# Nanobody mutations against an Acidicapsa response regulator

The starting design was a nanobody (VHH) set against a mostly helical patch on a response regulator transcription factor from Acidicapsa, possibly one domain of the protein. All structures and outcomes here were computed, and none was measured.

Target sequence: MHWKLREVTARIGVVSREPIRLAGLETVFEKIPSIELVNATLHELLADSSLGYIILDLSDHDGWIDMQQMVRSMRPDIRQIVLGPGVGDEMILRSIMAGARAFLHSSSGAFAVRRAVESVIQGTIWAPRRVLSLLADKYLNQQQLATSPATPLSPREKQVLDLIMTARSNREIADELGIEERTVKAYVASLLRKTGAENRVSLSIQKMQESMRSQRAVSGWNSAISNAPWETP

Starting nanobody: EVQLQASGGGLVQAGGSLRLSCAASRSITRIEMNGWYRQAPGKQRELVASIFPDGFLYYPDSVKGRFAISRDNAENTVYLQMNSLKPEDTAVYYCNTVDEDLRMFWGQGTQVTVSS

Backbone model:
Amino acid sequence: MHWKLREVTARIGVVSREPIRLAGLETVFEKIPSIELVNATLHELLADSSLGYIILDLSDHDGWIDMQQMVRSMRPDIRQIVLGPGVGDEMILRSIMAGARAFLHSSSGAFAVRRAVESVIQGTIWAPRRVLSLLADKYLNQQQLATSPATPLSPREKQVLDLIMTARSNREIADELGIEERTVKAYVASLLRKTGAENRVSLSIQKMQESMRSQRAVSGWNSAISNAPWETP
Amino acid sequence: EVQLQASGGGLVQAGGSLRLSCAASRSITRIEMNGWYRQAPGKQRELVASIFPDGFLYYPDSVKGRFAISRDNAENTVYLQMNSLKPEDTAVYYCNTVDEDLRMFWGQGTQVTVSS
Repeated sequence: MHWKLREVTARIGVVSREPIRLAGLETVFEKIPSIELVNATLHELLADSSLGYIILDLSDHDGWIDMQQMVRSMRPDIRQIVLGPGVGDEMILRSIMAGARAFLHSSSGAFAVRRAVESVIQGTIWAPRRVLSLLADKYLNQQQLATSPATPLSPREKQVLDLIMTARSNREIADELGIEERTVKAYVASLLRKTGAENRVSLSIQKMQESMRSQRAVSGWNSAISNAPWETP
Repeated sequence: EVQLQASGGGLVQAGGSLRLSCAASRSITRIEMNGWYRQAPGKQRELVASIFPDGFLYYPDSVKGRFAISRDNAENTVYLQMNSLKPEDTAVYYCNTVDEDLRMFWGQGTQVTVSS
């Protein structure tokens, strides 16, 4: 018998020095059985491996990005919902890069915080549209700059590489994958950097040589940084 | 009010060891965490060790097994033992204390240089 008197889909830590804000947050989540707020010290929250999310009330801290980075270093798996100071898009972007999946101004009401939390649980980043655009561009450029021995290829990079092997142009690859040509160009640049190949011809030769080695060997390849292939923060 | 002073840096050959110290000018009550950070030129500052009041320790994979943080409450001093040093450990090292109100106190940095 599966009885659902209470179904919790998310446990969310809350760190705030603002008693009125904390009370407001508790009120707006009080009747939502799928969400459990956990109010404790930062240490206790970071030690609780069952928490997937944390609300950080950082509006009054001078070193608020440093606090986010500390949390991310210790819990790279935890998604941060930041209540921060009034700042421009670049600082909001830095907050997202430091681990935030939502950024709200500290003057935001508890209902707005609730909506941001619900959106983040659904896998969305809650931030201004311009910040989201900047984040996407930065992500693509970061893939172009990534270097490491035996750097794993993402699933999309593998798709692009396979199509390069069939002599498709960047435009043809974009059409086949349903993405923009500029995005294909970014993947090609990332492939050249990760493989050390000078150009597309060299890349094709390298893949052909790796295919020959795979036929002699049984195993695939793994990320040099983590157990999860190519998905590392 | 409270001042942190990091010391013990210097030049060391790869494979060598250094011990960093971080002294506080007085006790900080209700500490949430003590930490060591490093920043190499052109890089973001990164956490390399933390110790919590209950003795829980955290290290990123890049230094785990090589670095050890410890705390001497009687001397208000936090230490970082760094063993098997590599050239990539070259950085300015900073100590940090976080109190229960999430206020961060930073020490002056100390340079660590690991030559090949």

Numbering runs sequentially along each chain, without an antibody numbering scheme. The nanobody's Met33 (CDR1) lay against target Met70, and its Leu47 (framework), Phe52 and Tyr58 (CDR2) surrounded target Met74. In CDR3, Leu102 and Met104 covered target Met67. Framework Arg45 formed a salt bridge with target Asp66.

Each trial mutated the nanobody and was compared with the baseline, the best design up to that point.

## Trial 1: D54H and M104H

Carrying D54H and M104H, the modelled complex appeared far less stable than the baseline. Asp54 in CDR2 had only grazed target His43, while Met104 had rested on target Asp66 and Met67. The variant could not be placed reliably; a polar imidazole may have been a poor partner for the methionine.

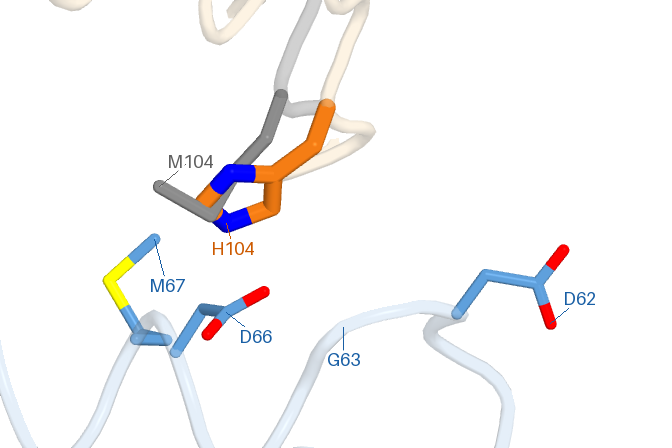
M104H near target Asp66 and Met67, with the old side chain gray, the new one orange and target residues blue. Only one of the repeated predictions is pictured each time, with dashes for its possible hydrogen bonds; the discussion ignores those that don't recur across predictions.

## Trial 2: E32A, Y58I and D101M

For E32A, Y58I and D101M, predicted affinity was much lower. Glu32 in CDR1 had hydrogen-bonded to the backbone of target Leu42, Tyr58 had covered target Met74, and Asp101 in CDR3 had adjoined target Arg17. Two acids and an aromatic ring went at once, and no dependable pose remained to separate their effects.

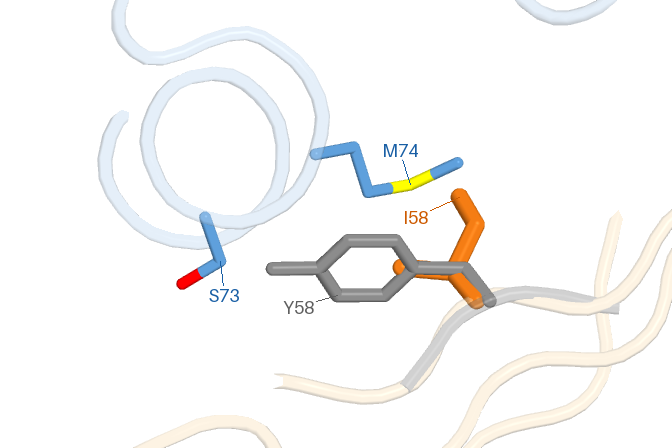
Y58I near target Ser73 and Met74, with the variant laid onto the earlier pose.

## Trial 3: V98L and M104F

Introducing V98L and M104F gave tighter predicted binding. In CDR3, Val98 had hardly reached target Met67, whereas the longer leucine settled against it. Phe104 kept the contacts with target Asp66 and Met67, so the pair plausibly enclosed that methionine better. The pose shifted, with framework Trp106 gaining a hydrogen bond to target Asp66 and Glu32 losing its bond to target Leu42. This became the baseline.

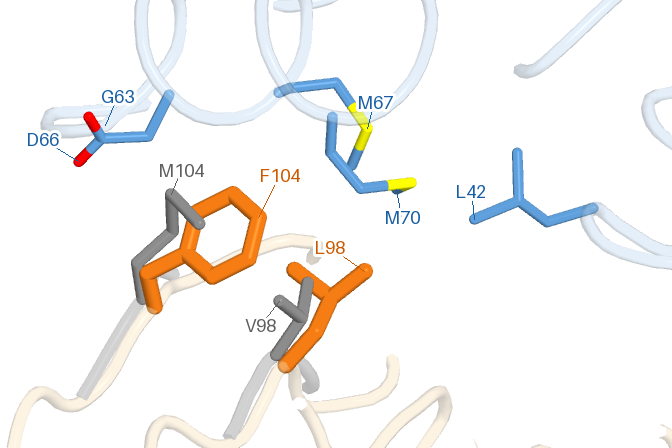
V98L and M104F near target Asp66, Met67 and Met70, with the old binder laid onto the new pose.

## Trial 4: L98K

With L98K, the computed complex looked far less stable. Leu98 had sat against target Met67, and the lysine variant had no reliable placement. This lone mutation suggested that the hydrophobic site could not accommodate a positive charge.

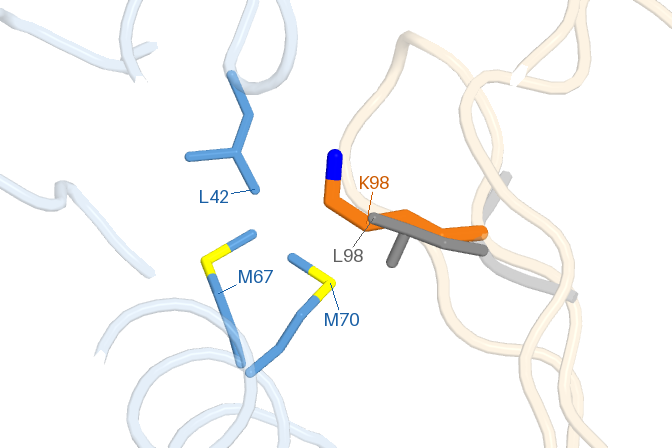
L98K near target Leu42, Met67 and Met70.

## Trial 5: L102I and F104Y

The L102I and F104Y variant had much lower predicted affinity. Leu102 had touched target Arg17 and Met67; isoleucine kept Arg17 but traded Met67 for Val15. Tyr104 left target Asp66 for Gly63 and hydrogen-bonded to the Met67 backbone. The pose moved and Trp106 lost its bond to target Asp66. The new polar contact apparently did not repay the rearranged packing.

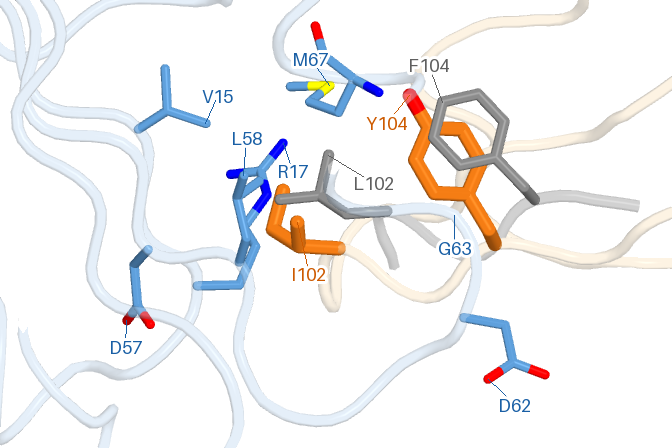
L102I and F104Y near target Val15, Arg17, Gly63 and Met67.

## Trial 6: F52P

When F52P was introduced, predicted binding tightened. Phe52 had spanned target Leu42, His43 and Met74, while proline reached only His43. Glu32 gained hydrogen bonds to the target's Leu42 and His43 backbone and to the His43 side chain, perhaps using the freed space. These may have outweighed the losses, which included the Met33 contact with target Met70 and the Trp106 bond to target Asp66. Pro52 entered the baseline.

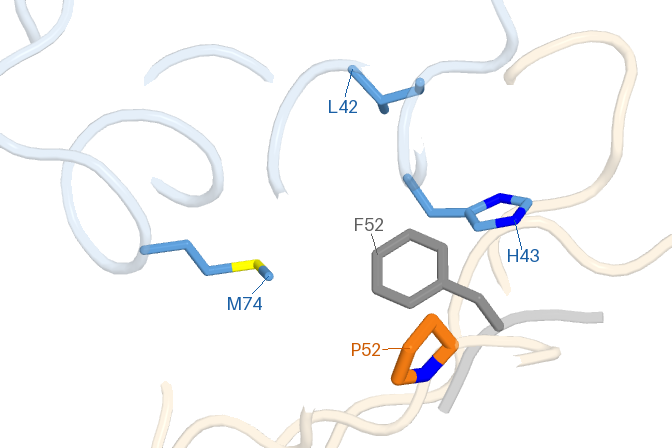
F52P near target Leu42, His43 and Met74.

## Trial 7: S50K and D101Q

Carrying S50K and D101Q, the complex was predicted to be far less stable. Ser50 in CDR2 had just brushed target Met74, whereas lysine pressed against both Met70 and Met74, and Phe104 lost its contact with target Met70. Gln101 kept a backbone hydrogen bond to target Arg17. Placing a charge among methionines was a plausible cost, as was removing an acid near arginine.

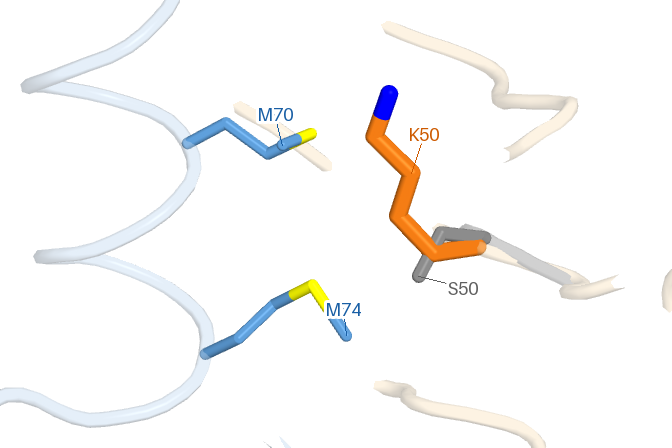
S50K near target Met70 and Met74.

## Trial 8: S50Q, P53L and L102K

For S50Q, P53L and L102K, computed affinity fell steeply. Ser50 had been at the edge of target Met74, Pro53 in CDR2 against target His43, and Leu102 among target Val15, Leu42 and Met67. The variant's position was uncertain. Lysine seemed ill suited to that hydrophobic cluster, though its effect was not isolated.

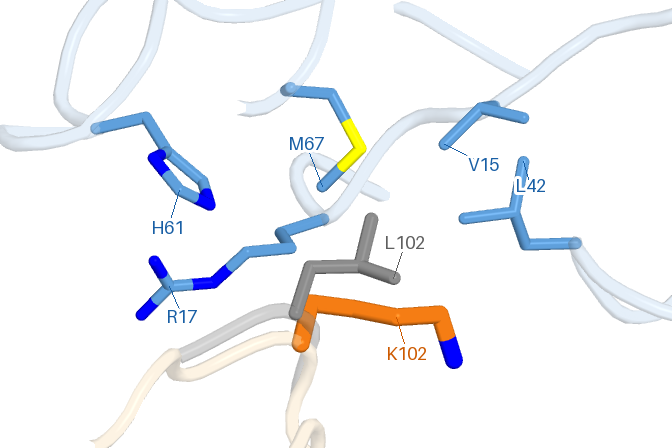
L102K near target Val15, Arg17, Leu42 and Met67, with the variant laid onto the earlier pose.

## Trial 9: M33L, P52D and D101Y

Introducing M33L, P52D and D101Y gave much looser predicted binding. Met33 had contacted target His43 and Met74, Pro52 had met His43, and the Asp101 backbone had bonded to target Arg17. No trustworthy pose emerged. An acid at position 52, close to nonpolar target surface, was one possible cause.

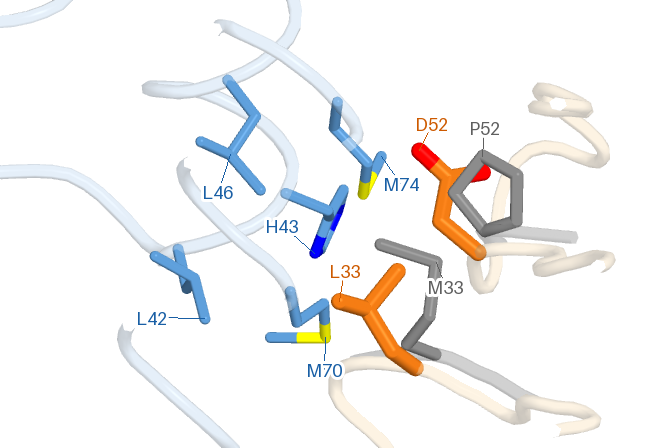
M33L and P52D near target Leu42, His43 and Met74.

## Trial 10: E32L, D54H and Y58M

With E32L, D54H and Y58M, the modelled complex appeared far less stable. Glu32 and Asp54 had both hydrogen-bonded to target His43, and Tyr58 to the backbone of target Ser73. Leucine and methionine side chains could not replace such bonds, which may explain why the variant found no convincing placement.

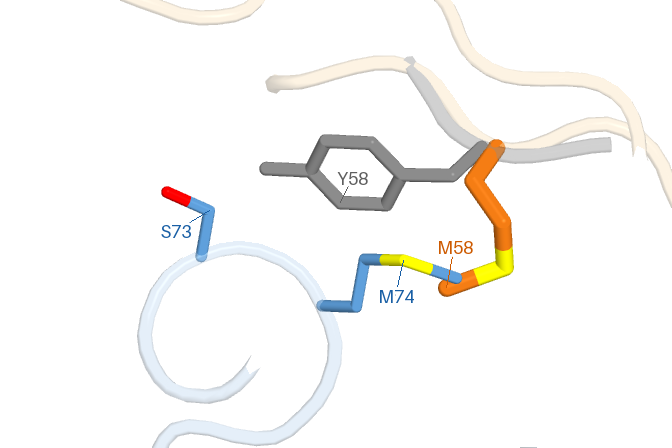
Y58M near target Ser73 and Met74, with the variant laid onto the earlier pose.

## Trial 11: S50T, L102S and F104L

The S50T, L102S and F104L variant showed far lower predicted affinity. Ser50 had contributed little, but Leu102 and Phe104 had both covered target Met67, with the ring also reaching His61, Asp66 and Met70. Shrinking both probably removed too much hydrophobic surface, although the pose was too uncertain to confirm this.

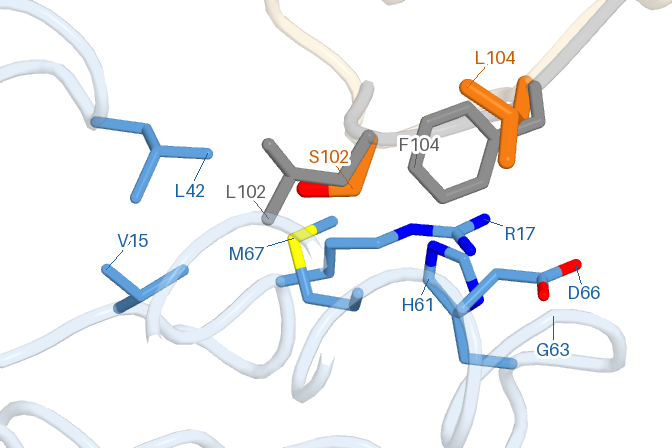
L102S and F104L near target Val15, His61, Asp66 and Met67, with the variant laid onto the earlier pose.

## Trial 12: L98I and F104L

When L98I and F104L were introduced, predicted binding loosened greatly. Ile98 kept leucine's contacts with target Met67 and Met70. Leu104 retained target Asp66 and Met67 but fell short of His61 and Met70, and Tyr58 no longer rested on target Ser73. The smaller side chain at 104 was the more visible suspect.

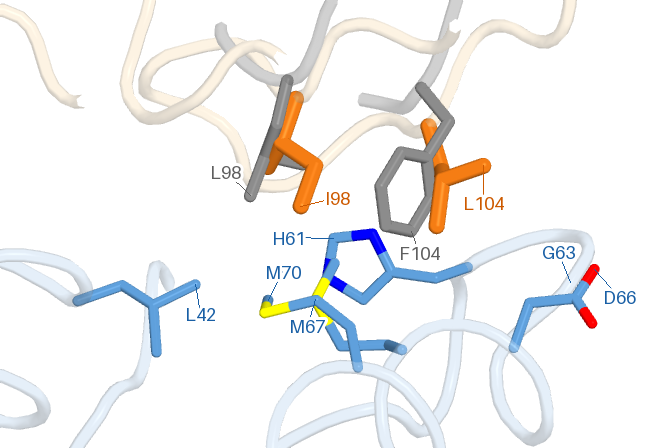
L98I and F104L near target His61, Asp66, Met67 and Met70.

## Trial 13: P52F, P53D and Y58W

Carrying P52F, P53D and Y58W, the computed complex appeared more stable. The restored Phe52 again spanned target Leu42, His43 and Met74, while Asp53 gave up proline's contact with His43. Trp58 covered target Ser73 and Met74 without tyrosine's hydrogen bond. Glu32 exchanged its hydrogen bonds for a salt bridge with target Arg17, and Met33 regained target Met70.

Since proline had earlier beaten phenylalanine, the preference at 52 may have depended on its neighbours. All three mutations entered the baseline.

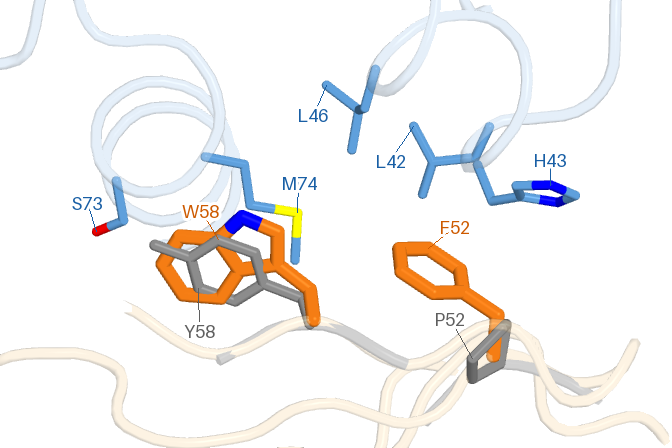
P52F and Y58W near target Leu42, His43, Ser73 and Met74, with the old binder laid onto the new pose.

## Trial 14: R30N, W58Y and F104M

For R30N, W58Y and F104M, predicted affinity was much lower. Position 30 in CDR1 made no lasting contact either way. Tyr58 recovered its bond to the target's Ser73 backbone, and Met104 added target Met70, but Leu102 lost target Arg17 and Met67. The larger rings may have helped hold the interface in place.

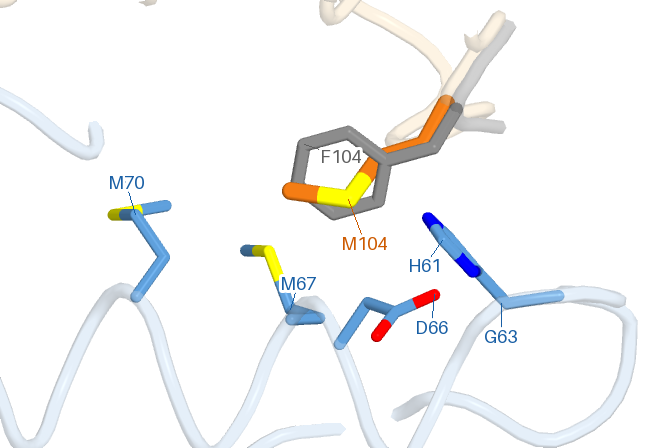
F104M near target Asp66, Met67 and Met70.

## Trial 15: M33I and F52Y

Introducing M33I and F52Y gave far looser predicted binding. Met33 had lain against target Met70, and Phe52 across target Leu42, His43 and Met74. The variant could not be positioned with confidence; either isoleucine's branching or tyrosine's hydroxyl might have disturbed the close fit.

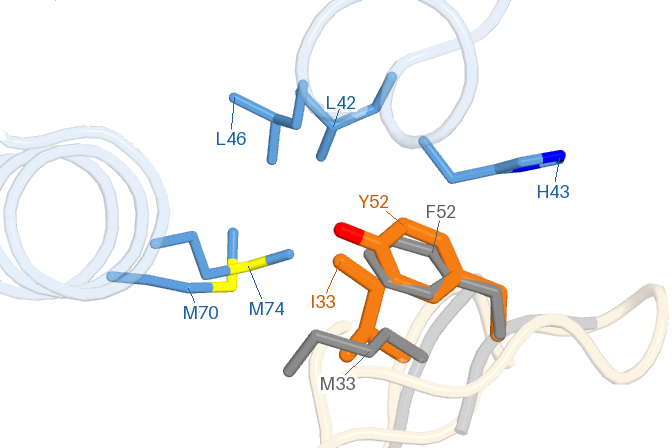
M33I and F52Y near target Leu42, His43, Met70 and Met74.

## Trial 16: E32W, L102S and R103T

With E32W, L102S and R103T, the modelled complex looked far less stable. Trp32 still touched target Leu42 but could not form the salt bridge with Arg17. Ser102 met target His61, with a backbone hydrogen bond, in place of leucine's contacts with Val15, Arg17 and Met67. Position 103 in CDR3 stayed peripheral. The lost charge pair and hydrophobic cover probably both mattered.

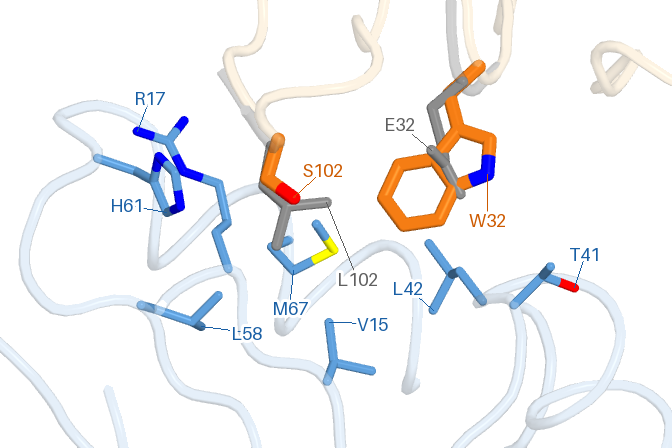
E32W and L102S near target Val15, Arg17, Leu42, His61 and Met67.

## Trial 17: L98I and F104I

The L98I and F104I variant had lower predicted affinity. Ile98 still met target Met67, and Ile104 kept target Asp66 and Met67 while adding Gly63. The pose shifted, but these contacts did not explain the decline.

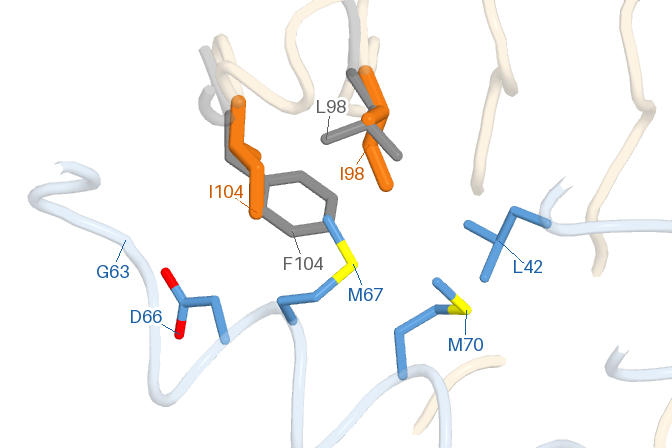
L98I and F104I near target Gly63, Asp66 and Met67.

## The resulting design

The best design came from trial 13 and differed from the start by P53D, Y58W, V98L and M104F. It was predicted to bind far better than the start, with a confidently modelled interface.

Final nanobody: EVQLQASGGGLVQAGGSLRLSCAASRSITRIEMNGWYRQAPGKQRELVASIFDDGFLWYPDSVKGRFAISRDNAENTVYLQMNSLKPEDTAVYYCNTLDEDLRFFWGQGTQVTVSS

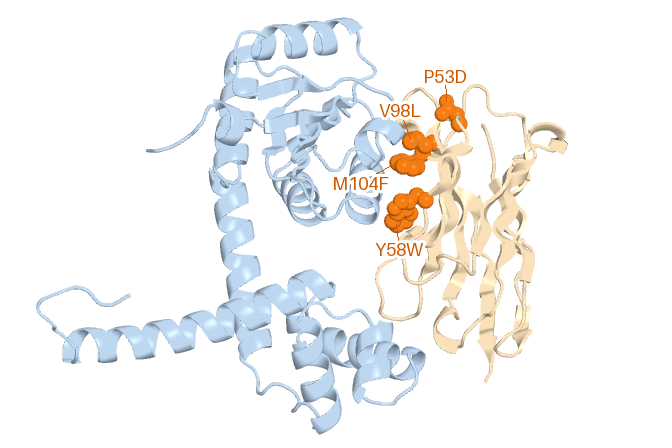
The whole final complex, with the target pale blue, the binder pale orange and side chains that differ from the start as orange spheres.

## What this target wanted from a binder

The predictions favored hydrophobic cover for the target's methionines. Nanobody Leu98, Leu102 and Phe104 surrounded target Met67, Met33 met target Met70, and Leu47, Phe52 and Trp58 covered target Met74. Position 52 also accepted proline when Pro53 and Tyr58 were present.

Polar partners completed the modelled interface: nanobody Glu32 with target Arg17, Asp54 with target His43, and Arg45 and Trp106 with target Asp66.

The predictions disfavored lysine at nanobody position 98. They also went against variants with lysine at 50 or 102, serine at 102, a replacement for Glu32, or smaller side chains at 58 or 104, although those mutations were always tested alongside others.